Student: What is the target, and where does the binder sit?

Tutor: It is a MarR-type helix-turn-helix protein from Cytophagales. A 64-residue minibinder lays two helices against a mostly helical site that mixes nonpolar and charged side chains. Every structure and binding verdict here comes from computation, not experiment.

Student: The target sequence is MTIIQKTNEESIVLAIMELAAQMLKKGSSLTNMIGLTTQQWMVLLYIQGDTNIPYAEERLQEGGILASDIAEALNVSRPNITNLLQVLADKGLITQDKDPKDKRRKVLVLTRKGRDAIAKVAPLRENANRRLLYDFSEEEKEDLLAKLMHCLDRLHGRV

The starting binder, our first parent sequence, is MSPEDEKEIDDLIALVAILSKRRREYKARIKAGIDVPENERMVRIADARMDAAEDRVLAIFRAN

Computed backbone of the complex, before any changes:
């Protein structure tokens, strides 16, 4: 039997994985209020261009965001992102337009219905995040964010 | 979901949005050094009310 050694590295990584899973499960309750899966809702957030999303400014295109950038950010296959976008378009929540800088590319934008869907759950999403982080000072939240972003940068080969 | 439940959820979400705005105002007063103990108390009250509203929304959704 292998002796399991507890290290901070293993503990932190496994805690992040479980935290992500639990947050997605809790988030599905909120997204169900607008008739969307959590994955569909996350796609809408990326199209919205919420500046809280890592690398959001780099993904912002004049006129919208590229489907390939969303697929990469969410680690979703090309067929899966195509299907997700079609469902959202069929629901009237997004449109695809040609990129004004490169007519060979298509950019995604929210419709008014899409913006309204995000706005409907936003107060509850914001409150849930406040509750989760309640006991941390502003300095502790800034430090945690910096450390998480450093790890994300490493995974993306930026550092 | 019943029309009564939908209205209650909409009202609770609107309440959370209002309380969130007030919370930001109280926090700004605290940063400015204005009536700090009172504004800290108001933040705690707003937080408790927002938490209760969130819990109620989720309870309604789970019941349906």
């Amino acid at each position: 039997m292998t002796i399991i050694q507890k290290t901070n590295e293993e503990s932190i990584v496994l805690a992040i994985m479980e935290l992500a899973a639990q947050m997605l499960k809790k988030g599905s309750s909120l997204t169900n209020m607008i008739g969307l899966t959590t994955q569909q809702w996350m796609v809408l957030l990326y199209i919205q261009g919420d500046t809280n999303i890592p690398y959001a400014e780099e993904r912002l295109q004049e006129g919208g965001i590229l489907a390939s950038d969303i697929a990469e950010a969410l680690n979703v296959s090309r067929p899966n992102i195509t299907n997700l976008l079609q469902v959202l378009a069929d629901k009237g929540l997004i449109t695809q337009d040609k990129d004004p800088k490169d007519k060979r590319r298509k950019v995604l934008v929210l419709t008014r219905k899409g913006r309204d869907a995000i706005a409907k759950v936003a107060p509850l999403r914001e409150n849930a995040n406040r509750r989760l982080l309640y006991d941390f000072s502003e300095e502790e939240k800034e430090d945690l964010l910096a450390k998480l972003m450093h790890c994300l940068d490493r995974l993306h080969g930026r550092v | 979901m019943s029309p009564e439940d939908e209205k209650e959820i909409d009202d609770l979400i609107a309440l959370v949005a209002i309380l969130s705005k007030r919370r930001r105002e109280y926090k700004a007063r605290i940063k400015a050094g204005i009536d700090v103990p009172e504004n800290e108390r108001m933040v705690r009250i707003a937080d408790a009310r927002m938490d209760a509203a969130e819990d109620r929304v989720l309870a309604i959704f789970r019941a349906n």

How do they meet?

Tutor: On the binder's first helix, Ile13, Val16 and Ala17 gather around target Pro123, while Asp10 pairs with target Lys120. On its second, Asp47, Asp51, Glu54 and Asp55 form salt bridges with the target's Arg130 or Arg131, and Phe61 lies against target Asn32 and Met33.

Student: Does p.Asp47Tyr/p.Glu54Leu improve the binder's affinity?

Tutor: No, predicted affinity drops sharply, and the variant cannot be placed reliably. Asp47 paired with target Arg130, while Glu54 paired with Arg131 and hydrogen-bonded to Asn127. Removing both acids plausibly leaves those arginines poorly compensated.

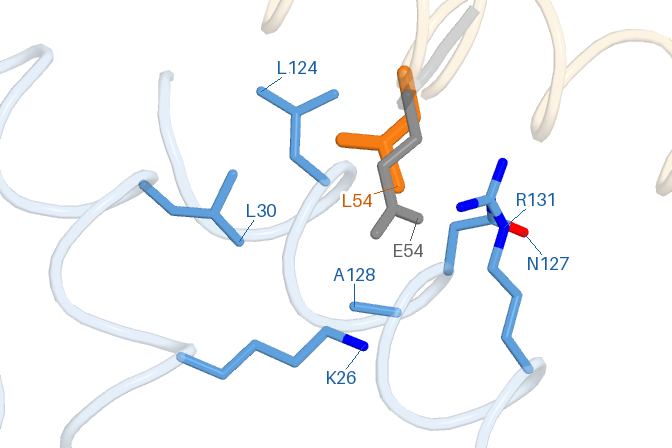
Binder change p.Glu54Leu near target Asn127 and Arg131, with the old side chain gray, the new one orange and target residues blue. The close-ups each come from a single predicted structure, whose polar contacts are dashed; the description keeps to bonds found in a majority of the models.

Student: Summarise the binding consequence of p.Ile9Leu/p.Ala17Asp/p.Asp47Phe/p.Phe61Val.

Tutor: Greatly reduced predicted binding, with no dependable binding position. Ile9 only grazed target Met33, but Asp17 would bring charge beside nonpolar Pro123, Phe47 cannot form a salt bridge to Arg130, and Val61 has less reach toward Met33. Any of these could contribute.

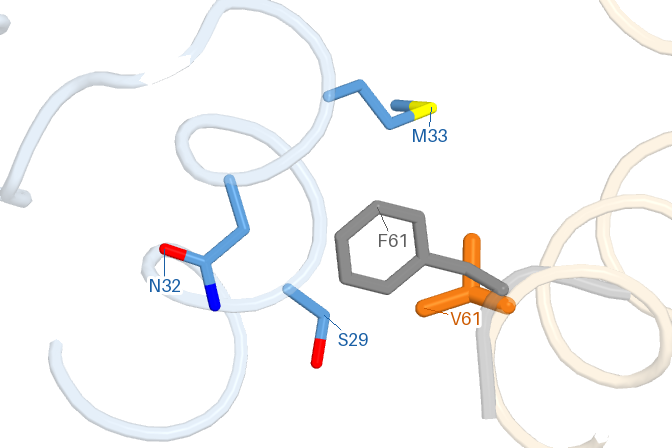
Binder change p.Phe61Val, overlaid on the parent's pose, near target Asn32 and Met33.

Student: Evaluate the effect of p.Ile9Thr/p.Asp47Arg on affinity.

Tutor: Predicted affinity decreases. Thr9 brushes target Met33 as isoleucine did. Arg47 touches and hydrogen-bonds to target Tyr134, but sets a positive charge beside Arg130, where aspartate made a salt bridge. That reversal is the likelier cause, though it is not isolated.

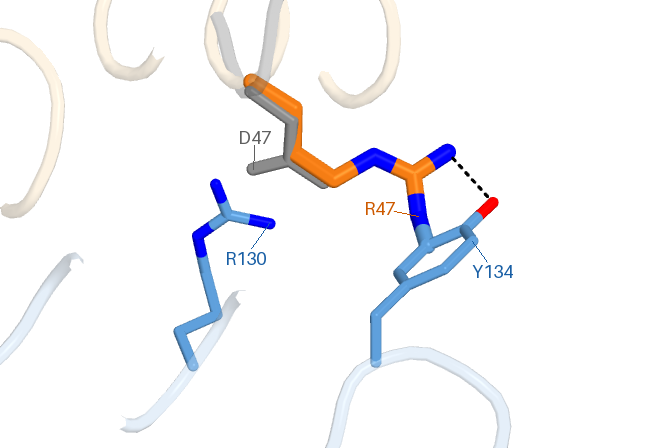
Binder change p.Asp47Arg near target Arg130 and Tyr134.

Student: Following p.Phe61Leu, how does the binder compare with the parent sequence?

Tutor: It is predicted to bind better, so Leu61 is carried forward. Phenylalanine met target Asn32 and Met33; leucine keeps Met33 and exchanges Asn32 for Ser29. A smaller, flexible hydrophobic side chain may fit this end of the site more comfortably than a ring.

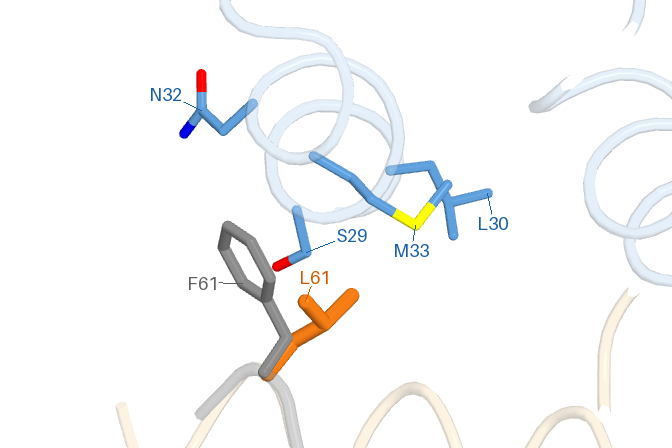
Binder change p.Phe61Leu near target Ser29, Asn32 and Met33.

Student: Is p.Asp51Glu/p.Leu58Asn predicted to be an improvement?

Tutor: No, a long step backward, and the modelled placement is uncertain. Asp51 engaged target Asn127, Arg130 and Arg131 together. Glutamate keeps the charge, but its extra length may disturb that geometry. Asn58 also puts a polar group where leucine touched target Leu30.

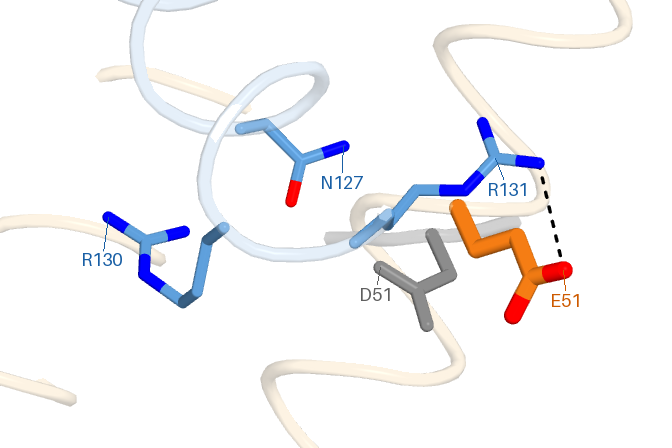
Binder change p.Asp51Glu near target Asn127, Arg130 and Arg131.

Student: Consider p.Val16Lys/p.Ala17Thr. Does it raise, lower or preserve binding?

Tutor: It lowers predicted binding greatly, leaving no trustworthy arrangement of the chains. Both original residues rested against target Pro123. A charged lysine and a branched, polar threonine probably suit that nonpolar ring poorly.

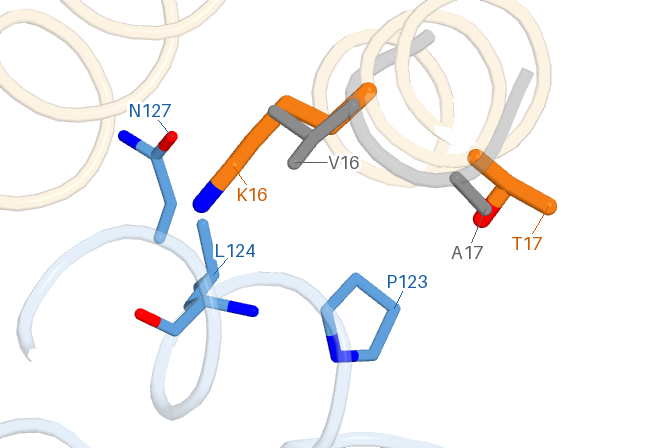
Binder changes p.Val16Lys/p.Ala17Thr, overlaid on the parent's pose, near target Pro123, Leu124 and Asn127.

Student: Does p.Ser20Ala/p.Met50Lys/p.Glu54Ser/p.Leu58Phe improve affinity?

Tutor: No, predicted affinity falls steeply, and how the variant would sit is unclear. Ser20 only skimmed target Glu126. Lys50 would add positive charge where methionine lay against Arg130, Ser54 gives up the salt bridge to Arg131, and Phe58 might crowd Leu30. Their effects cannot be separated.

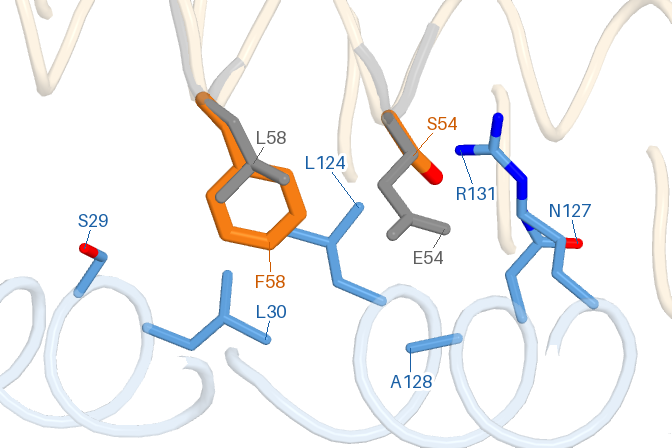
Binder changes p.Glu54Ser/p.Leu58Phe, overlaid on the parent's pose, near target Leu30, Asn127 and Arg131.

Student: What is the binding consequence of p.Asp10Ile/p.Asp47Lys/p.Asp51Gln/p.Val57Ala?

Tutor: Much weaker predicted binding, without a reliable model of the complex. The binder loses aspartates that paired with target Lys120, Arg130 and Arg131, and shortens the valine touching Leu124. Poorer charge matching is a reasonable explanation, especially with lysine introduced near Arg130.

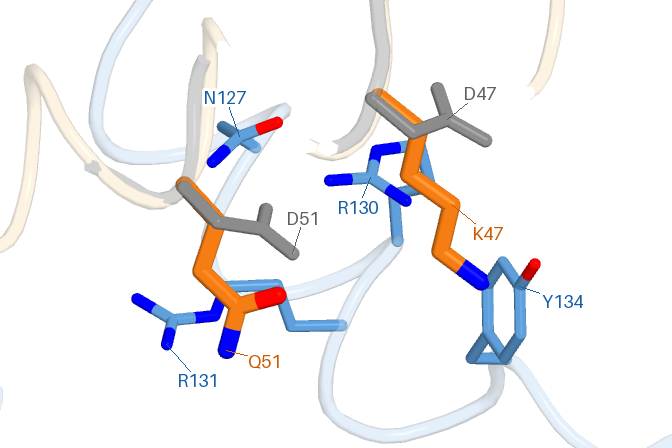
Binder changes p.Asp47Lys/p.Asp51Gln, overlaid on the parent's pose, near target Arg130 and Arg131.

Student: Evaluate the effect of p.Glu54His.

Tutor: No discernible effect on predicted affinity, so the parent sequence stays. Histidine loses the salt bridge to target Arg131, but retains the hydrogen bond to Asn127 and contact with Ala128, and also meets Leu124. This suggests position 54 can do without a negative charge.

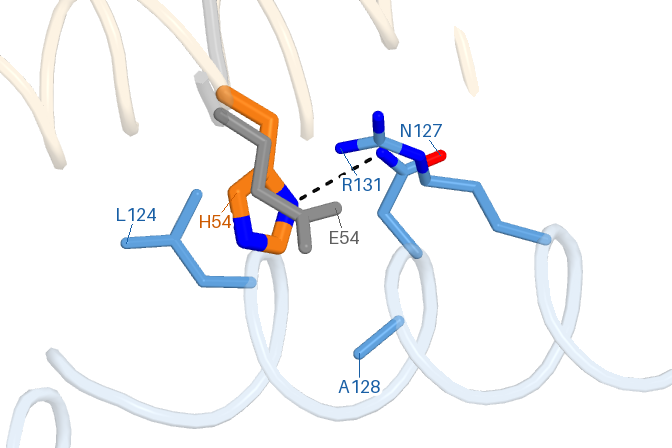
Binder change p.Glu54His near target Leu124, Asn127, Ala128 and Arg131.

Student: Following p.Ala17Gly/p.Arg23Tyr/p.Asp47Asn/p.Asp51Glu, how does the binder compare?

Tutor: It is predicted to bind far worse, and its position is unresolved. Tyr23 removes a like charge near target Arg130, but Asn47 removes an opposite one. Glu51 lengthens the acid serving both target arginines, while Gly17 loses the methyl against Pro123 and may loosen the helix. No single culprit emerges.

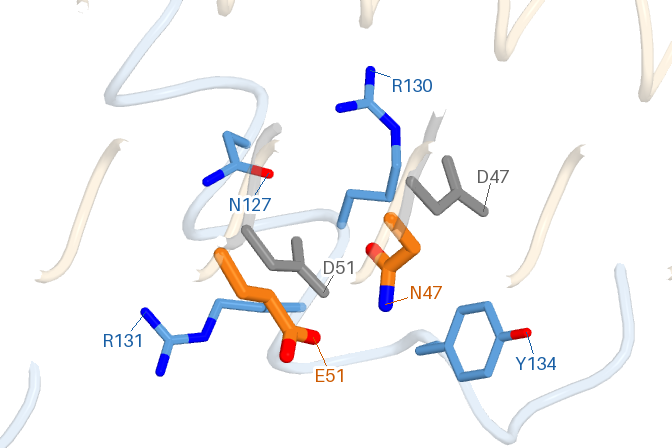
Binder changes p.Asp47Asn/p.Asp51Glu near target Asn127, Arg130 and Arg131.

Student: Is p.Val16Pro/p.Asp51Gln/p.Val57Ala/p.Leu61Met expected to improve on the parent sequence?

Tutor: No, it is a large predicted setback, with no credible docking. Proline could distort the binder's first helix beside target Pro123, Gln51 cannot make salt bridges to the arginines, and Ala57 offers Leu124 less surface. Whether methionine suits Leu61's place by target Ser29 and Met33 remains open.

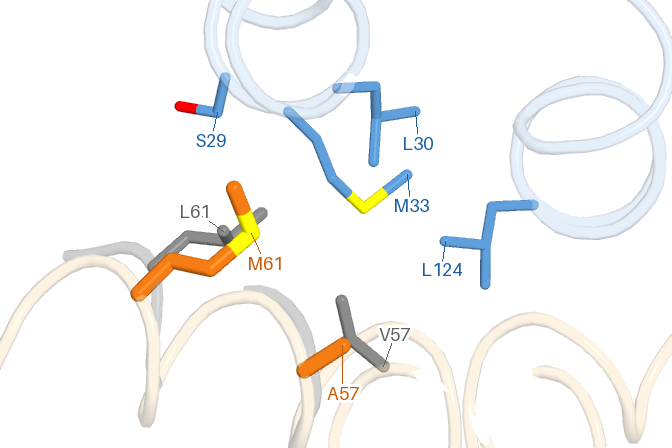
Binder changes p.Val57Ala/p.Leu61Met, overlaid on the parent's pose, near target Ser29, Met33 and Leu124.

Student: Does p.Ile13Leu/p.Ala17Phe/p.Glu54Phe/p.Asp55Glu raise, lower or preserve binding?

Tutor: It lowers predicted binding substantially, and the new contacts cannot be read reliably. Phe17 may be too bulky beside target Pro123, and the Phe54 side chain cannot hydrogen-bond to Asn127. The subtler changes alter Ile13, which nestled among target Met33, Pro123 and Leu124, and Asp55, which paired with Arg131.

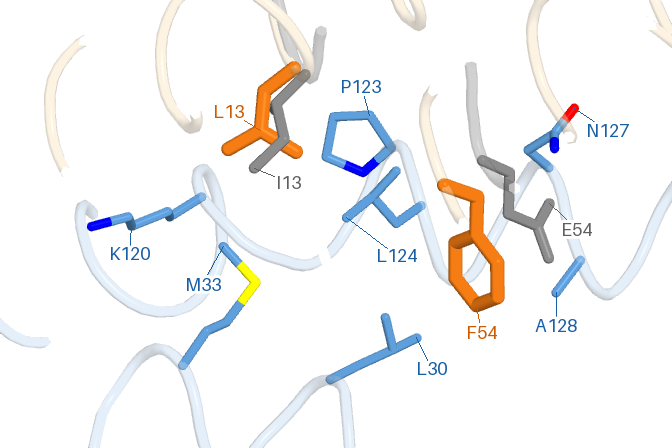
Binder changes p.Ile13Leu/p.Glu54Phe near target Met33, Pro123, Leu124 and Asn127.

Student: Does p.Glu8Ile/p.Ser20Leu improve affinity?

Tutor: Yes, predicted affinity improves, and both changes join the parent sequence. Position 8 has no lasting target contact before or after. Where serine skimmed target Glu126, Leu20 lies against both Pro123 and Glu126, and binder Arg24 gains a salt bridge to Glu126. Leucine plausibly fills spare room, although an indirect contribution from Ile8 is possible.

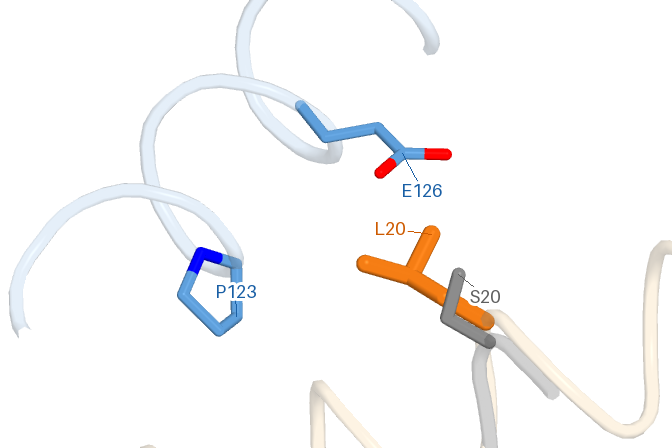
Binder change p.Ser20Leu near target Pro123 and Glu126.

Student: Summarise the consequence of p.Arg24Lys/p.Met50Leu.

Tutor: Essentially unaltered predicted binding, so neither change is adopted here. Lys24 preserves the salt bridge to target Glu126. Leu50 touches Asn127 and Arg130 as methionine did, adding a backbone hydrogen bond to Asn127. Binder Leu20 also reaches Asn127, but Asp51 loses its hydrogen bond there and Glu54 leaves target Ala128. Gains and losses may cancel.

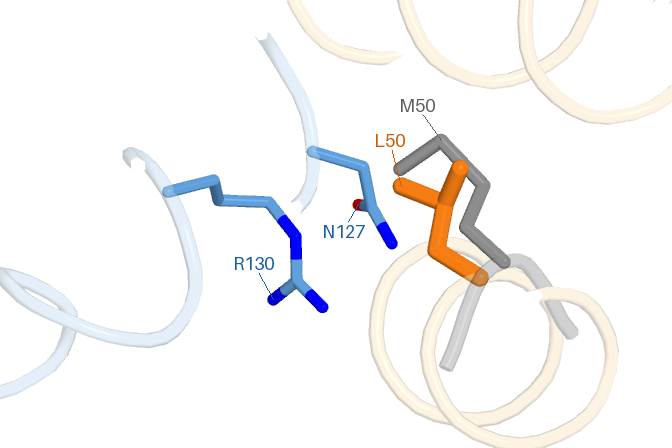
Binder change p.Met50Leu near target Asn127 and Arg130.

Student: Evaluate the effect of p.Leu20Ala/p.Glu54Ser.

Tutor: Predicted affinity decreases. Ala20 no longer reaches target Pro123 or Glu126, and binder Arg24 loses its salt bridge. Ser54 still hydrogen-bonds to Asn127 but loses Leu124, Ala128 and Arg131. Binder Ile13 gains contact with target Lys120, while Met50 leaves Asn127 and Leu61 leaves Ser29. Both replacements seem too small to fill their places, though neither is tested alone.

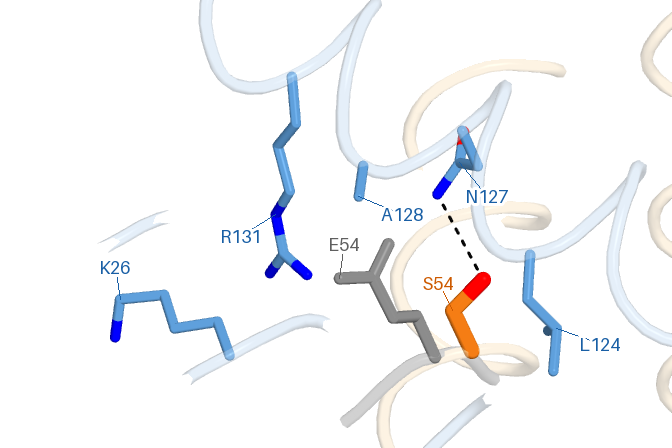
Binder change p.Glu54Ser near target Leu124, Asn127, Ala128 and Arg131.

Student: Following p.Arg24Lys/p.Arg41Lys/p.Met50Leu/p.Glu54Gln, how does the binder compare?

Tutor: It is predicted to bind better, and all four changes are kept. Gln54 gives up the Arg131 salt bridge, retains the hydrogen bond to target Asn127 and adds one to the Leu124 backbone, as an amide donor can. Lys24 and Leu50 behave as before. Binder Val16 and Leu20 gain contact with Asn127, and Ile13 with Lys120, while Asp51 loses its Asn127 hydrogen bond and Leu61 its Ser29 contact.

Since p.Arg24Lys/p.Met50Leu made little difference on its own and position 41 makes no lasting target contact, Gln54 is the likeliest contributor, though it is not isolated.

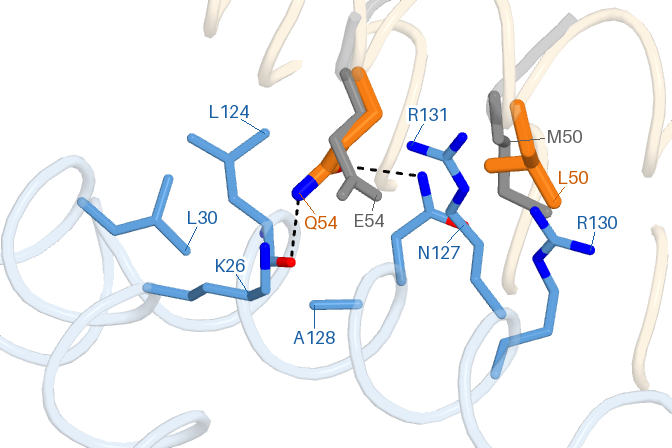
Binder changes p.Met50Leu/p.Glu54Gln near target Leu124, Asn127, Arg130 and Arg131.

Student: Which design is best overall?

Tutor: That one, carrying p.Glu8Ile/p.Ser20Leu/p.Arg24Lys/p.Arg41Lys/p.Met50Leu/p.Glu54Gln/p.Phe61Leu. It is predicted to bind far better than the start, with a confidently modelled interface.

Its sequence is MSPEDEKIIDDLIALVAILLKRRKEYKARIKAGIDVPENEKMVRIADARLDAAQDRVLAILRAN

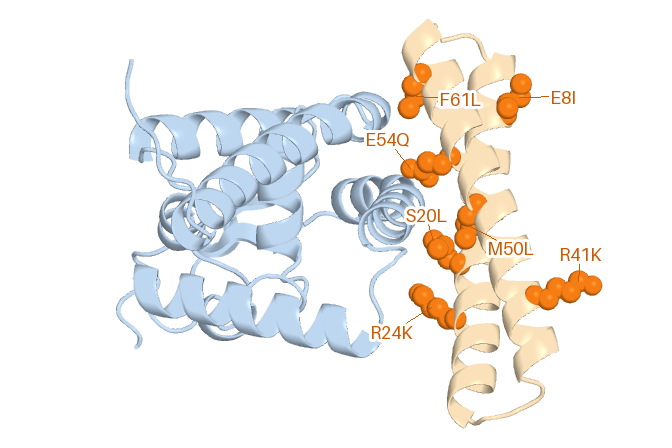
The whole final complex, with the target pale blue, the binder pale orange and side chains that differ from the start as orange spheres.

Student: What does this target want from a binder?

Tutor: The predictions favor nonpolar side chains around target Pro123 and Leu124: binder Ile13, Val16, a small Ala17, a larger Leu20, and Val57. Leucine is preferred to phenylalanine at 61, against target Met33, and methionine or leucine suits 50. Position 54 appears to want a polar side chain long enough to meet target Leu124 while hydrogen-bonding to Asn127, with glutamine in the best design.

They also favor matched charges: binder Asp47, Asp51 and Asp55 facing target Arg130 and Arg131, Asp10 facing Lys120, a basic residue at 24 facing Glu126, and Lys27 facing Glu138.

They argue against replacing Asp47 or Asp51, adding positive charge near Arg130, putting charge or bulk at 17, charge or proline at 16, and shrinking 20 and 54. These cautions come from combined changes, so each is less certain individually.